A minibinder against an XRE family regulator from Tsukamurella

A single phenylalanine stood out in the binding site, among alanines, glycines, leucines and a scattering of charged side chains. It belonged to the target, a putative transcriptional regulator of the XRE family from Tsukamurella.

The target sequence, possibly one domain of the protein, was: MSQASPSRPLSERLRFLFDYVYPRGREPFTPTEAVDAIRRAGGSMTTGHLSQLMSGKRANPGLGVLLELAGFFHVPLDYFADDELSEQIRSDIIAGAAVRDSGNRGVAARRYDPYRRYAEWTAGS

The starting design, a helical minibinder of 82 residues, was: SVEEARRFVRSVFREEGGVLLARIMLPAVRLLRRSPEYIEELAREGSPHARALAERLKRYSPEERRRFLEEAERVFEEALAQ

In silico complex, binder last:
Amino acid sequence: MSQASPSRPLSERLRFLFDYVYPRGREPFTPTEAVDAIRRAGGSMTTGHLSQLMSGKRANPGLGVLLELAGFFHVPLDYFADDELSEQIRSDIIAGAAVRDSGNRGVAARRYDPYRRYAEWTAGS
Amino acid sequence: SVEEARRFVRSVFREEGGVLLARIMLPAVRLLRRSPEYIEELAREGSPHARALAERLKRYSPEERRRFLEEAERVFEEALAQ
């Protein structure tokens, strides 16, 4: 039995977040939506910078950029590491997305929705 | 410094996009509480609010920094849980 930690490029980690992490009742965020929200909150992200990160042309963002992405997606900064904790966070995200996508069956309507408190993701204060 | 932390957190929620700004600032507070060696890096490359936080912490003693960051984390977590 081995405890290998997969190495994942940042571009793959970002694609995963866009694919899985968004509120119930909408489609996944576009990169433009994420940049707009981050910039409204005083962040420094640009569409060009994010495009380069997602394409893999830029693989090593500064700490500030990682914090902005962690904040927008509401994931721990540890998600971006190549270790067992980052893999657990990834598994938790998959489980959360499955809960979000489940049909309404009464009890399911009371399920935890980690994005509910972030209903203002694209709005001003 | 506890009062300063509470004032800091309130000011974040008053900004346009204050909930998202708080979500960006909380990870920074958590990082700097556990790994204060990142204060200089965040001062160089953070967003304006993160840079301002880092510059403030550079002026604190280590104990005042710890108390500020602990209280800021608690208040951010409380507010974002609402």

In the starting model, the binder's second helix ran from target Phe72 past Leu67 to Leu63, where its third helix also made contact. Each mutant carried one swap and was compared with the incumbent, the best design up to that point. All structures and outcomes here were computed predictions, not measurements, and real binding may differ.

1. Leu20Ser shortened a second-helix leucine that lay against target Ala37, Ala41 and Phe72. The mutant ranked far worse and could not be placed on the target with confidence. A small polar serine probably left this nonpolar patch uncovered.

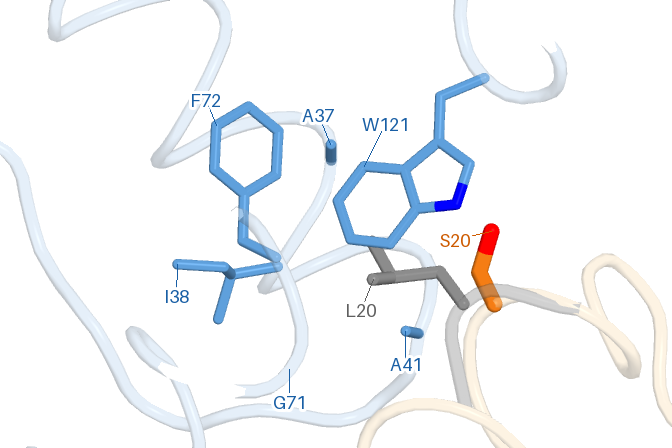
Leu20Ser is shown with the old side chain gray, the new one orange, and target residues including Ala37, Ala41 and Phe72 blue. The close-ups each come from a single predicted structure, whose polar contacts are dashed; a bond that most other predictions lack is treated as absent in the text.

2. Ala28Met enlarged a second-helix residue that rested on target Leu67. Predicted binding was much weaker, and no reliable complex emerged. Methionine may have been hard to accommodate as this version of the binder sat on the target.

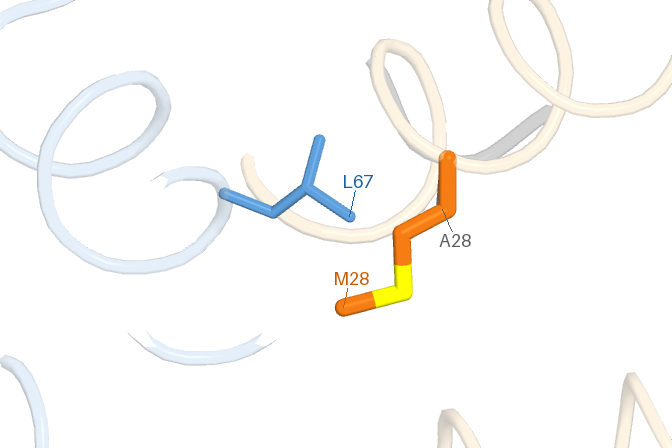
Ala28Met is shown beside target Leu67.

3. Val19Tyr put an aromatic ring on the second helix, where valine had only grazed target Glu120. Predicted affinity rose sharply, and the mutant became the incumbent. Tyrosine lay against target Arg117 and Trp121, while binder Leu20 gained target Ile38, binder Leu42 gained target Leu67, and binder Gln82 formed a backbone hydrogen bond with target Arg116. In this pose, the ring's reach probably helped engage the target's C-terminal stretch.

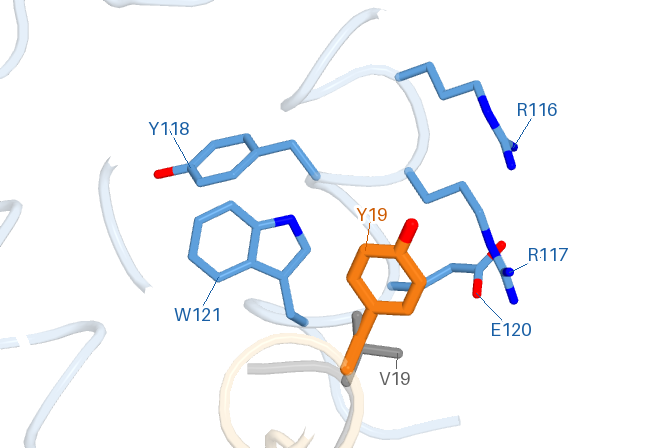
Val19Tyr is shown with target Arg116, Arg117, Glu120 and Trp121.

4. Leu31His replaced a second-helix leucine that touched target Leu63 and Leu77. The swap was predicted to be very harmful and left the binder's placement uncertain. The polar imidazole was presumably a poor partner for two aliphatic side chains.

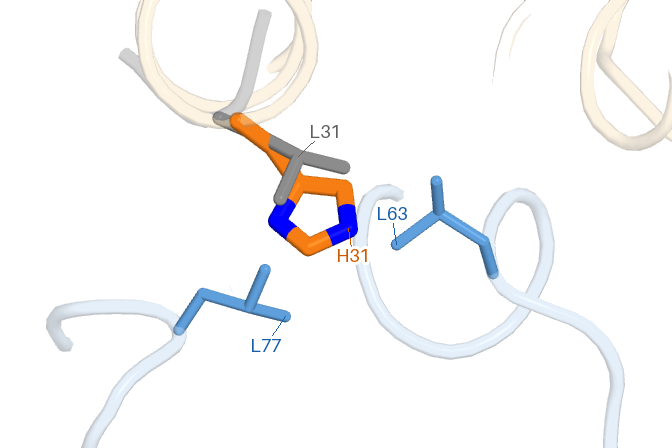
Leu31His is shown with target Leu63 and Leu77.

5. Pro27Glu exchanged a proline within the second helix, in contact with target Leu67, for a flexible acid. The mutant ranked better and took over as incumbent. Glutamate met target Pro76 and hydrogen-bonded to the backbone of Leu77. Binder Leu20 traded target Trp121 for Gly71, binder Tyr19 lost target Arg117, and binder Arg23 lost its hydrogen bond to the target Gly71 backbone. The new bond, the removal of a helix-straining proline, or both may have outweighed those losses.

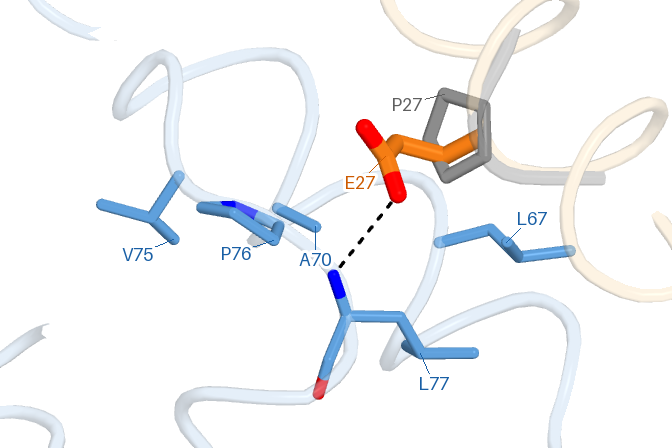
Pro27Glu is shown with target Leu67, Pro76 and Leu77.

6. Ser47Lys lengthened a binder loop residue that brushed target Gly42, Gly43 and Glu68. Predicted affinity fell steeply. Lysine hydrogen-bonded to target Ser44 and leaned on Gly64 and Glu68, but the binder shifted. The added contacts seemingly came at the expense of the wider fit.

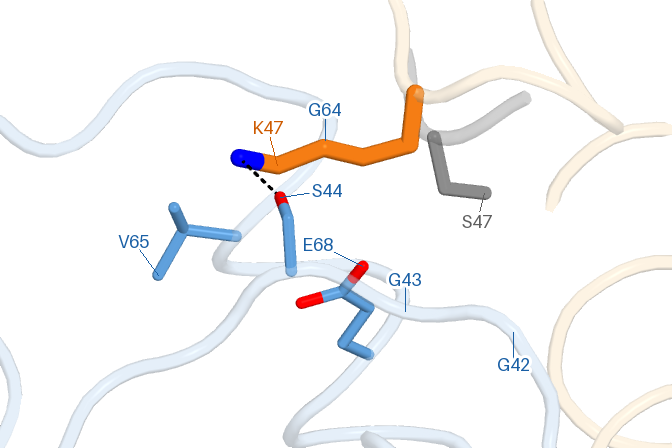
Ser47Lys is shown with target Gly42, Gly43, Ser44, Gly64 and Glu68.

7. Leu80Asn altered a fifth-helix residue with no lasting target contact. The mutant ranked worse. Asparagine made no lasting contact either, and binder Leu20 regained target Trp121, so the contacts did not explain the result. Asparagine's low helix propensity may have unsettled the binder itself.

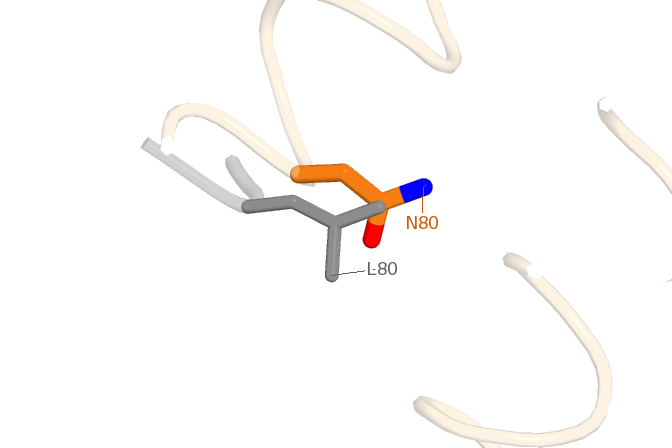
Leu80Asn is shown with no target residue near enough to draw.

8. Leu20Phe enlarged the leucine now nestled among target Ala37, Ile38, Ala41, Gly71 and Phe72. Predicted binding was far weaker. The ring kept Ala37 and Phe72 but exchanged the others for target His74 and Trp121. Together with the serine result, this suggested that the patch favored leucine's shape as well as its nonpolar character.

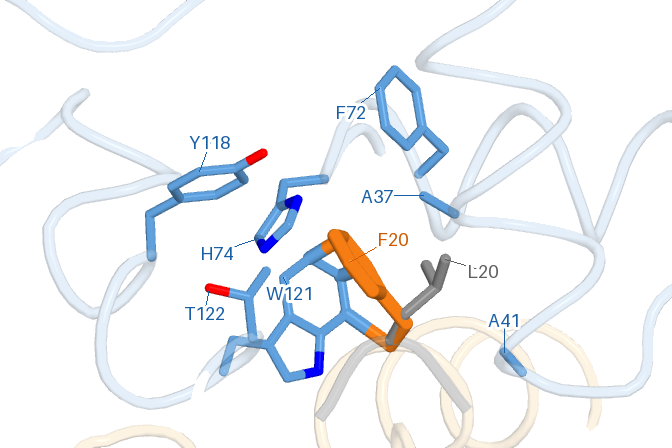
Leu20Phe is shown with target Ala37, Ala41, Phe72, His74 and Trp121.

9. Glu41Val removed a third-helix charge from a side chain touching target Leu63. The swap was predicted to be harmless, and the incumbent stayed. Valine kept that contact, apparently serving as well as glutamate's carbon stem. A new backbone hydrogen bond between binder Ala81 and target Arg116 brought no evident gain.

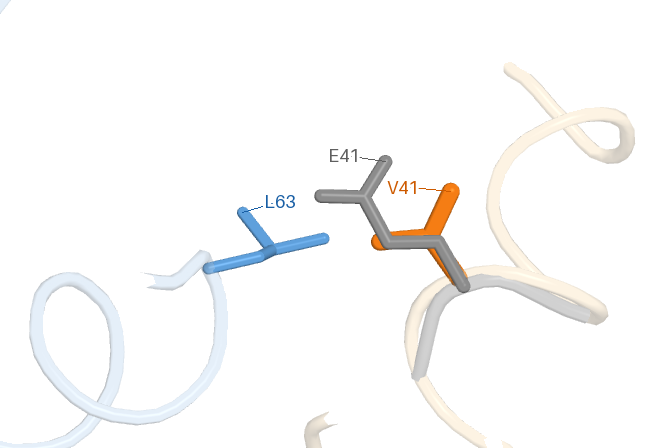
Glu41Val is shown beside target Leu63.

10. Glu27Gln neutralized the side chain that met target Pro76 and the Leu77 backbone. Predicted affinity held about level, and glutamate was retained. Glutamine instead touched target Ala70 and hydrogen-bonded to the Val75 backbone. Binder Arg23 recovered its bond to target Gly71, while binder Ala28 lost target Leu67. Reaching this stretch of backbone seemed to matter more than charge.

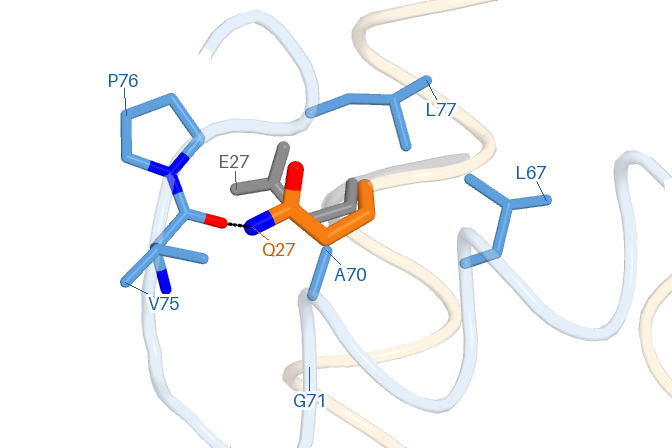
Glu27Gln is shown with target Ala70, Val75, Pro76 and Leu77.

11. Leu42Glu placed an acid where a third-helix leucine covered target Leu63 and Leu67. The mutant ranked far worse. Glutamate only skimmed those leucines and Gly64, and binder Ala28 and Glu41 lost their contacts with the pair. The cost of burying a carboxylate against hydrocarbon probably loosened this end of the interface.

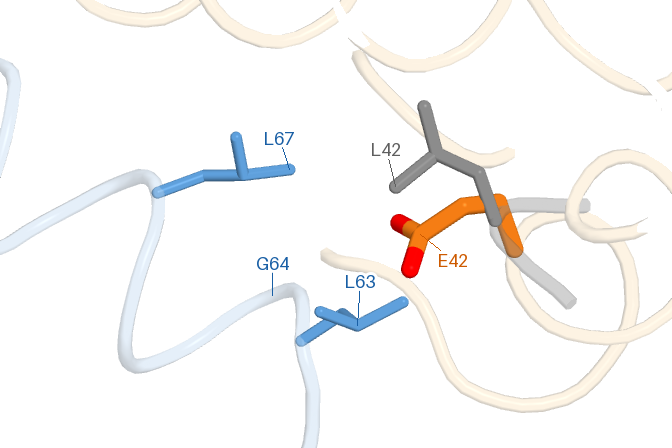
Leu42Glu is shown with target Leu63, Gly64 and Leu67.

12. Ala28Met again replaced the alanine on target Leu67, this time in a binder carrying Tyr19 and Glu27. The swap was predicted to be helpful, and the mutant became the incumbent. Methionine kept the Leu67 contact, the binder settled differently, and its Gln82 made a backbone hydrogen bond with target Arg117. The same swap had ranked far worse in the starting design, so one or both intervening swaps had probably made room for it.

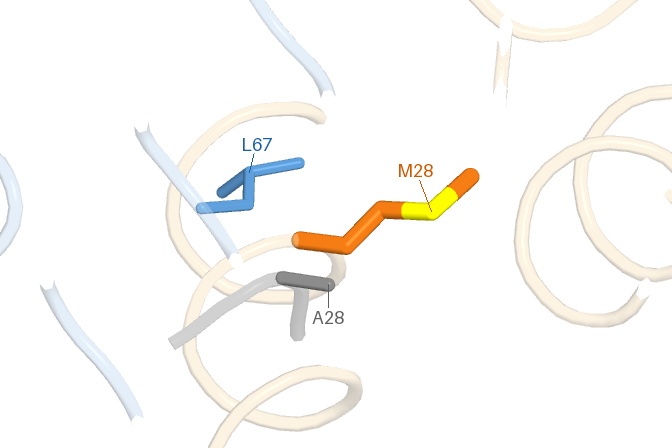
Ala28Met is shown next to target Leu67.

13. Tyr19Glu replaced a ring that by now only brushed target His74. Predicted binding was essentially unchanged, and tyrosine stayed. Glutamate found no steady partner, suggesting that the position had become peripheral.

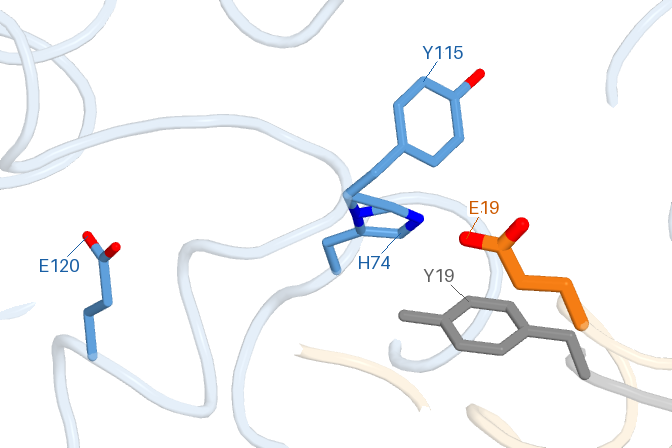
Tyr19Glu is shown with target His74, Tyr115 and Glu120.

14. Glu41Gln put an amide in place of an acid that now scarcely reached target Leu63. The mutant ranked about even and was not adopted. Glutamine's contact was just as faint, so the charge apparently contributed little.

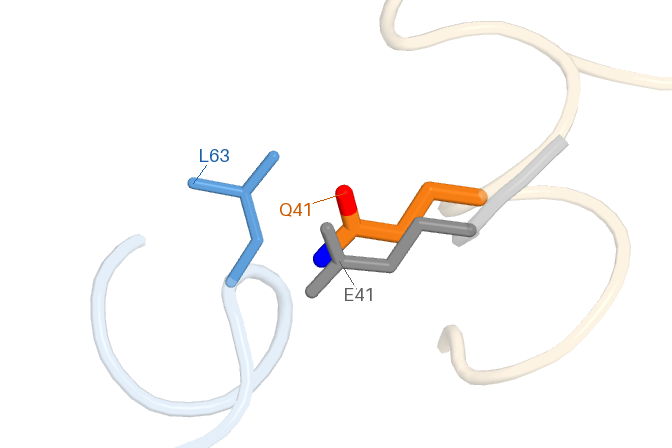
Glu41Gln is shown beside target Leu63.

15. Tyr19Val restored the original residue where tyrosine grazed target His74. Predicted affinity hardly moved, and the incumbent stood. Valine lightly touched target Trp121. Binder Arg23 approached the like-charged target Arg117, and binder Glu16 and Gln82 lost target Arg40 and Arg117, respectively. Tyrosine's earlier advantage had probably depended on the earlier pose.

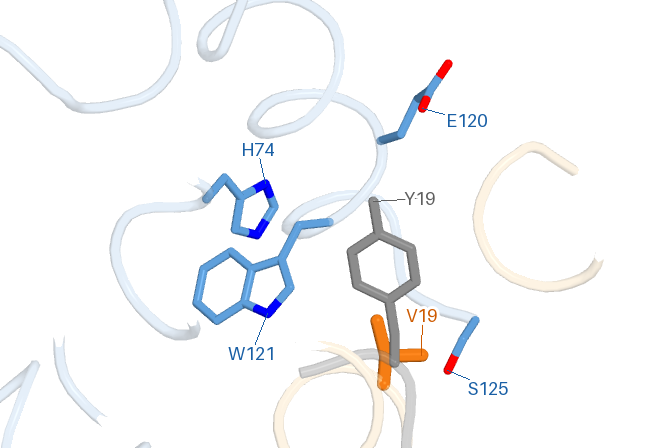
Tyr19Val is shown with target His74, Glu120, Trp121 and Ser125.

16. Glu15Gln neutralized a binder loop residue in glancing contact with target Ser125. The swap was predicted to be harmless but was not kept. Glutamine had no persistent contact, and there had probably been little to lose.

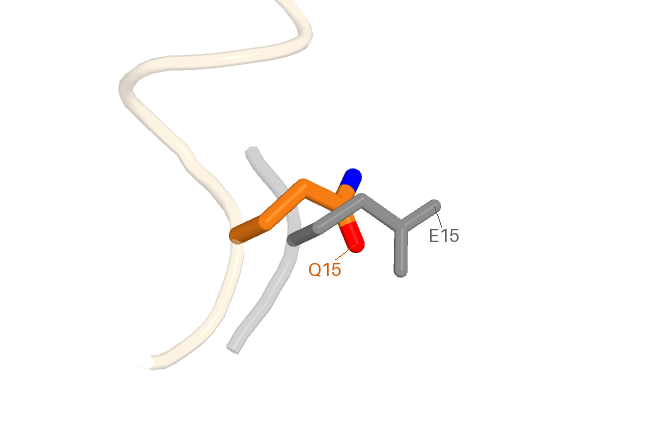
Glu15Gln is shown with no target residue close enough to draw.

17. Glu15Val put a branched nonpolar residue at the same position, on the fringe of target Ser125. Predicted binding stayed much the same, and glutamate remained. Valine also found no steady partner, consistent with a position facing solvent.

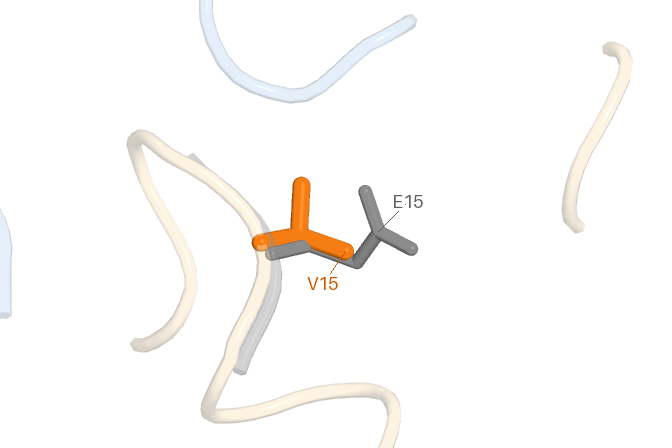
Glu15Val is shown without target residues, none being near enough.

18. Tyr38His substituted a smaller ring for a third-helix tyrosine lying on target Leu63. The mutant ranked alongside the incumbent without displacing it. Histidine preserved the contact, although binder Gln82 lost its backbone bond with target Arg117. Either ring seemed able to cover this side of the leucine.

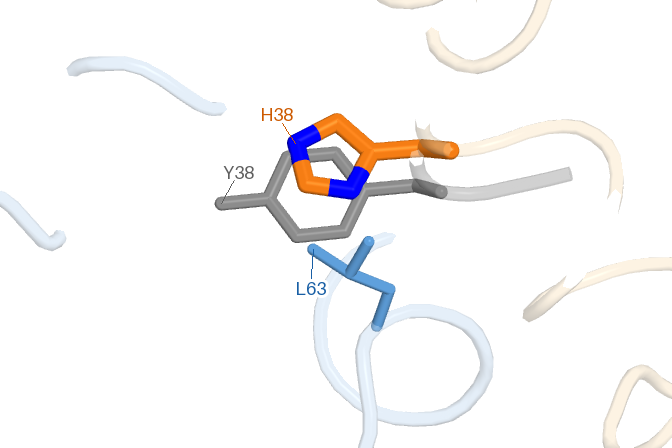
Tyr38His is shown beside target Leu63.

The best design combined Val19Tyr, Pro27Glu and Ala28Met. It ranked far better than the start, and its interface was predicted with confidence.

Its sequence was: SVEEARRFVRSVFREEGGYLLARIMLEMVRLLRRSPEYIEELAREGSPHARALAERLKRYSPEERRRFLEEAERVFEEALAQ

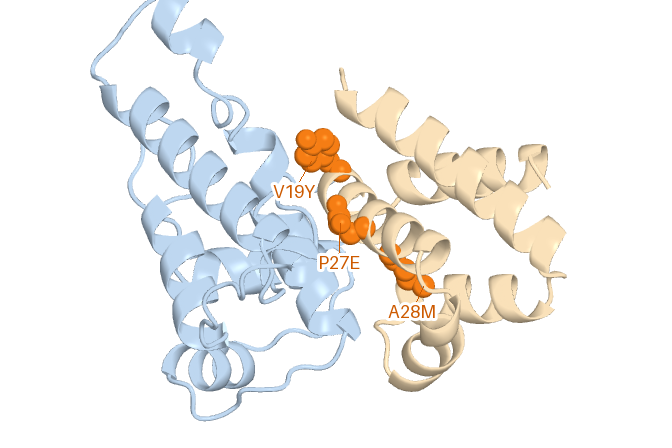
The whole final complex is shown with the target pale blue, the binder pale orange, and side chains that differ from the start as orange spheres.

For this target, the predictions favored well-fitted aliphatic side chains on two nonpolar patches. Binder Leu20 occupied the one formed by target Ala37, Ile38, Ala41, Gly71 and Phe72, while binder Leu31 and Leu42 together covered target Leu63, Leu67 and Leu77. Between them, binder position 27 did best with glutamate or glutamine bonded to target backbone. Methionine at 28 was favored only after the swaps at 19 and 27, and tyrosine at 19 helped greatly at first but was later dispensable. Binder Arg23 and Ile24 added contacts, and binder Arg34 formed a salt bridge with target Asp78, though none of the three was varied.

Binder positions 15, 38 and 41 tolerated the swaps tried. The predictions disfavored polar or charged replacements for the three anchoring leucines, phenylalanine at 20, lysine at loop position 47, and asparagine at 80, even though that residue made no steady contact with the target.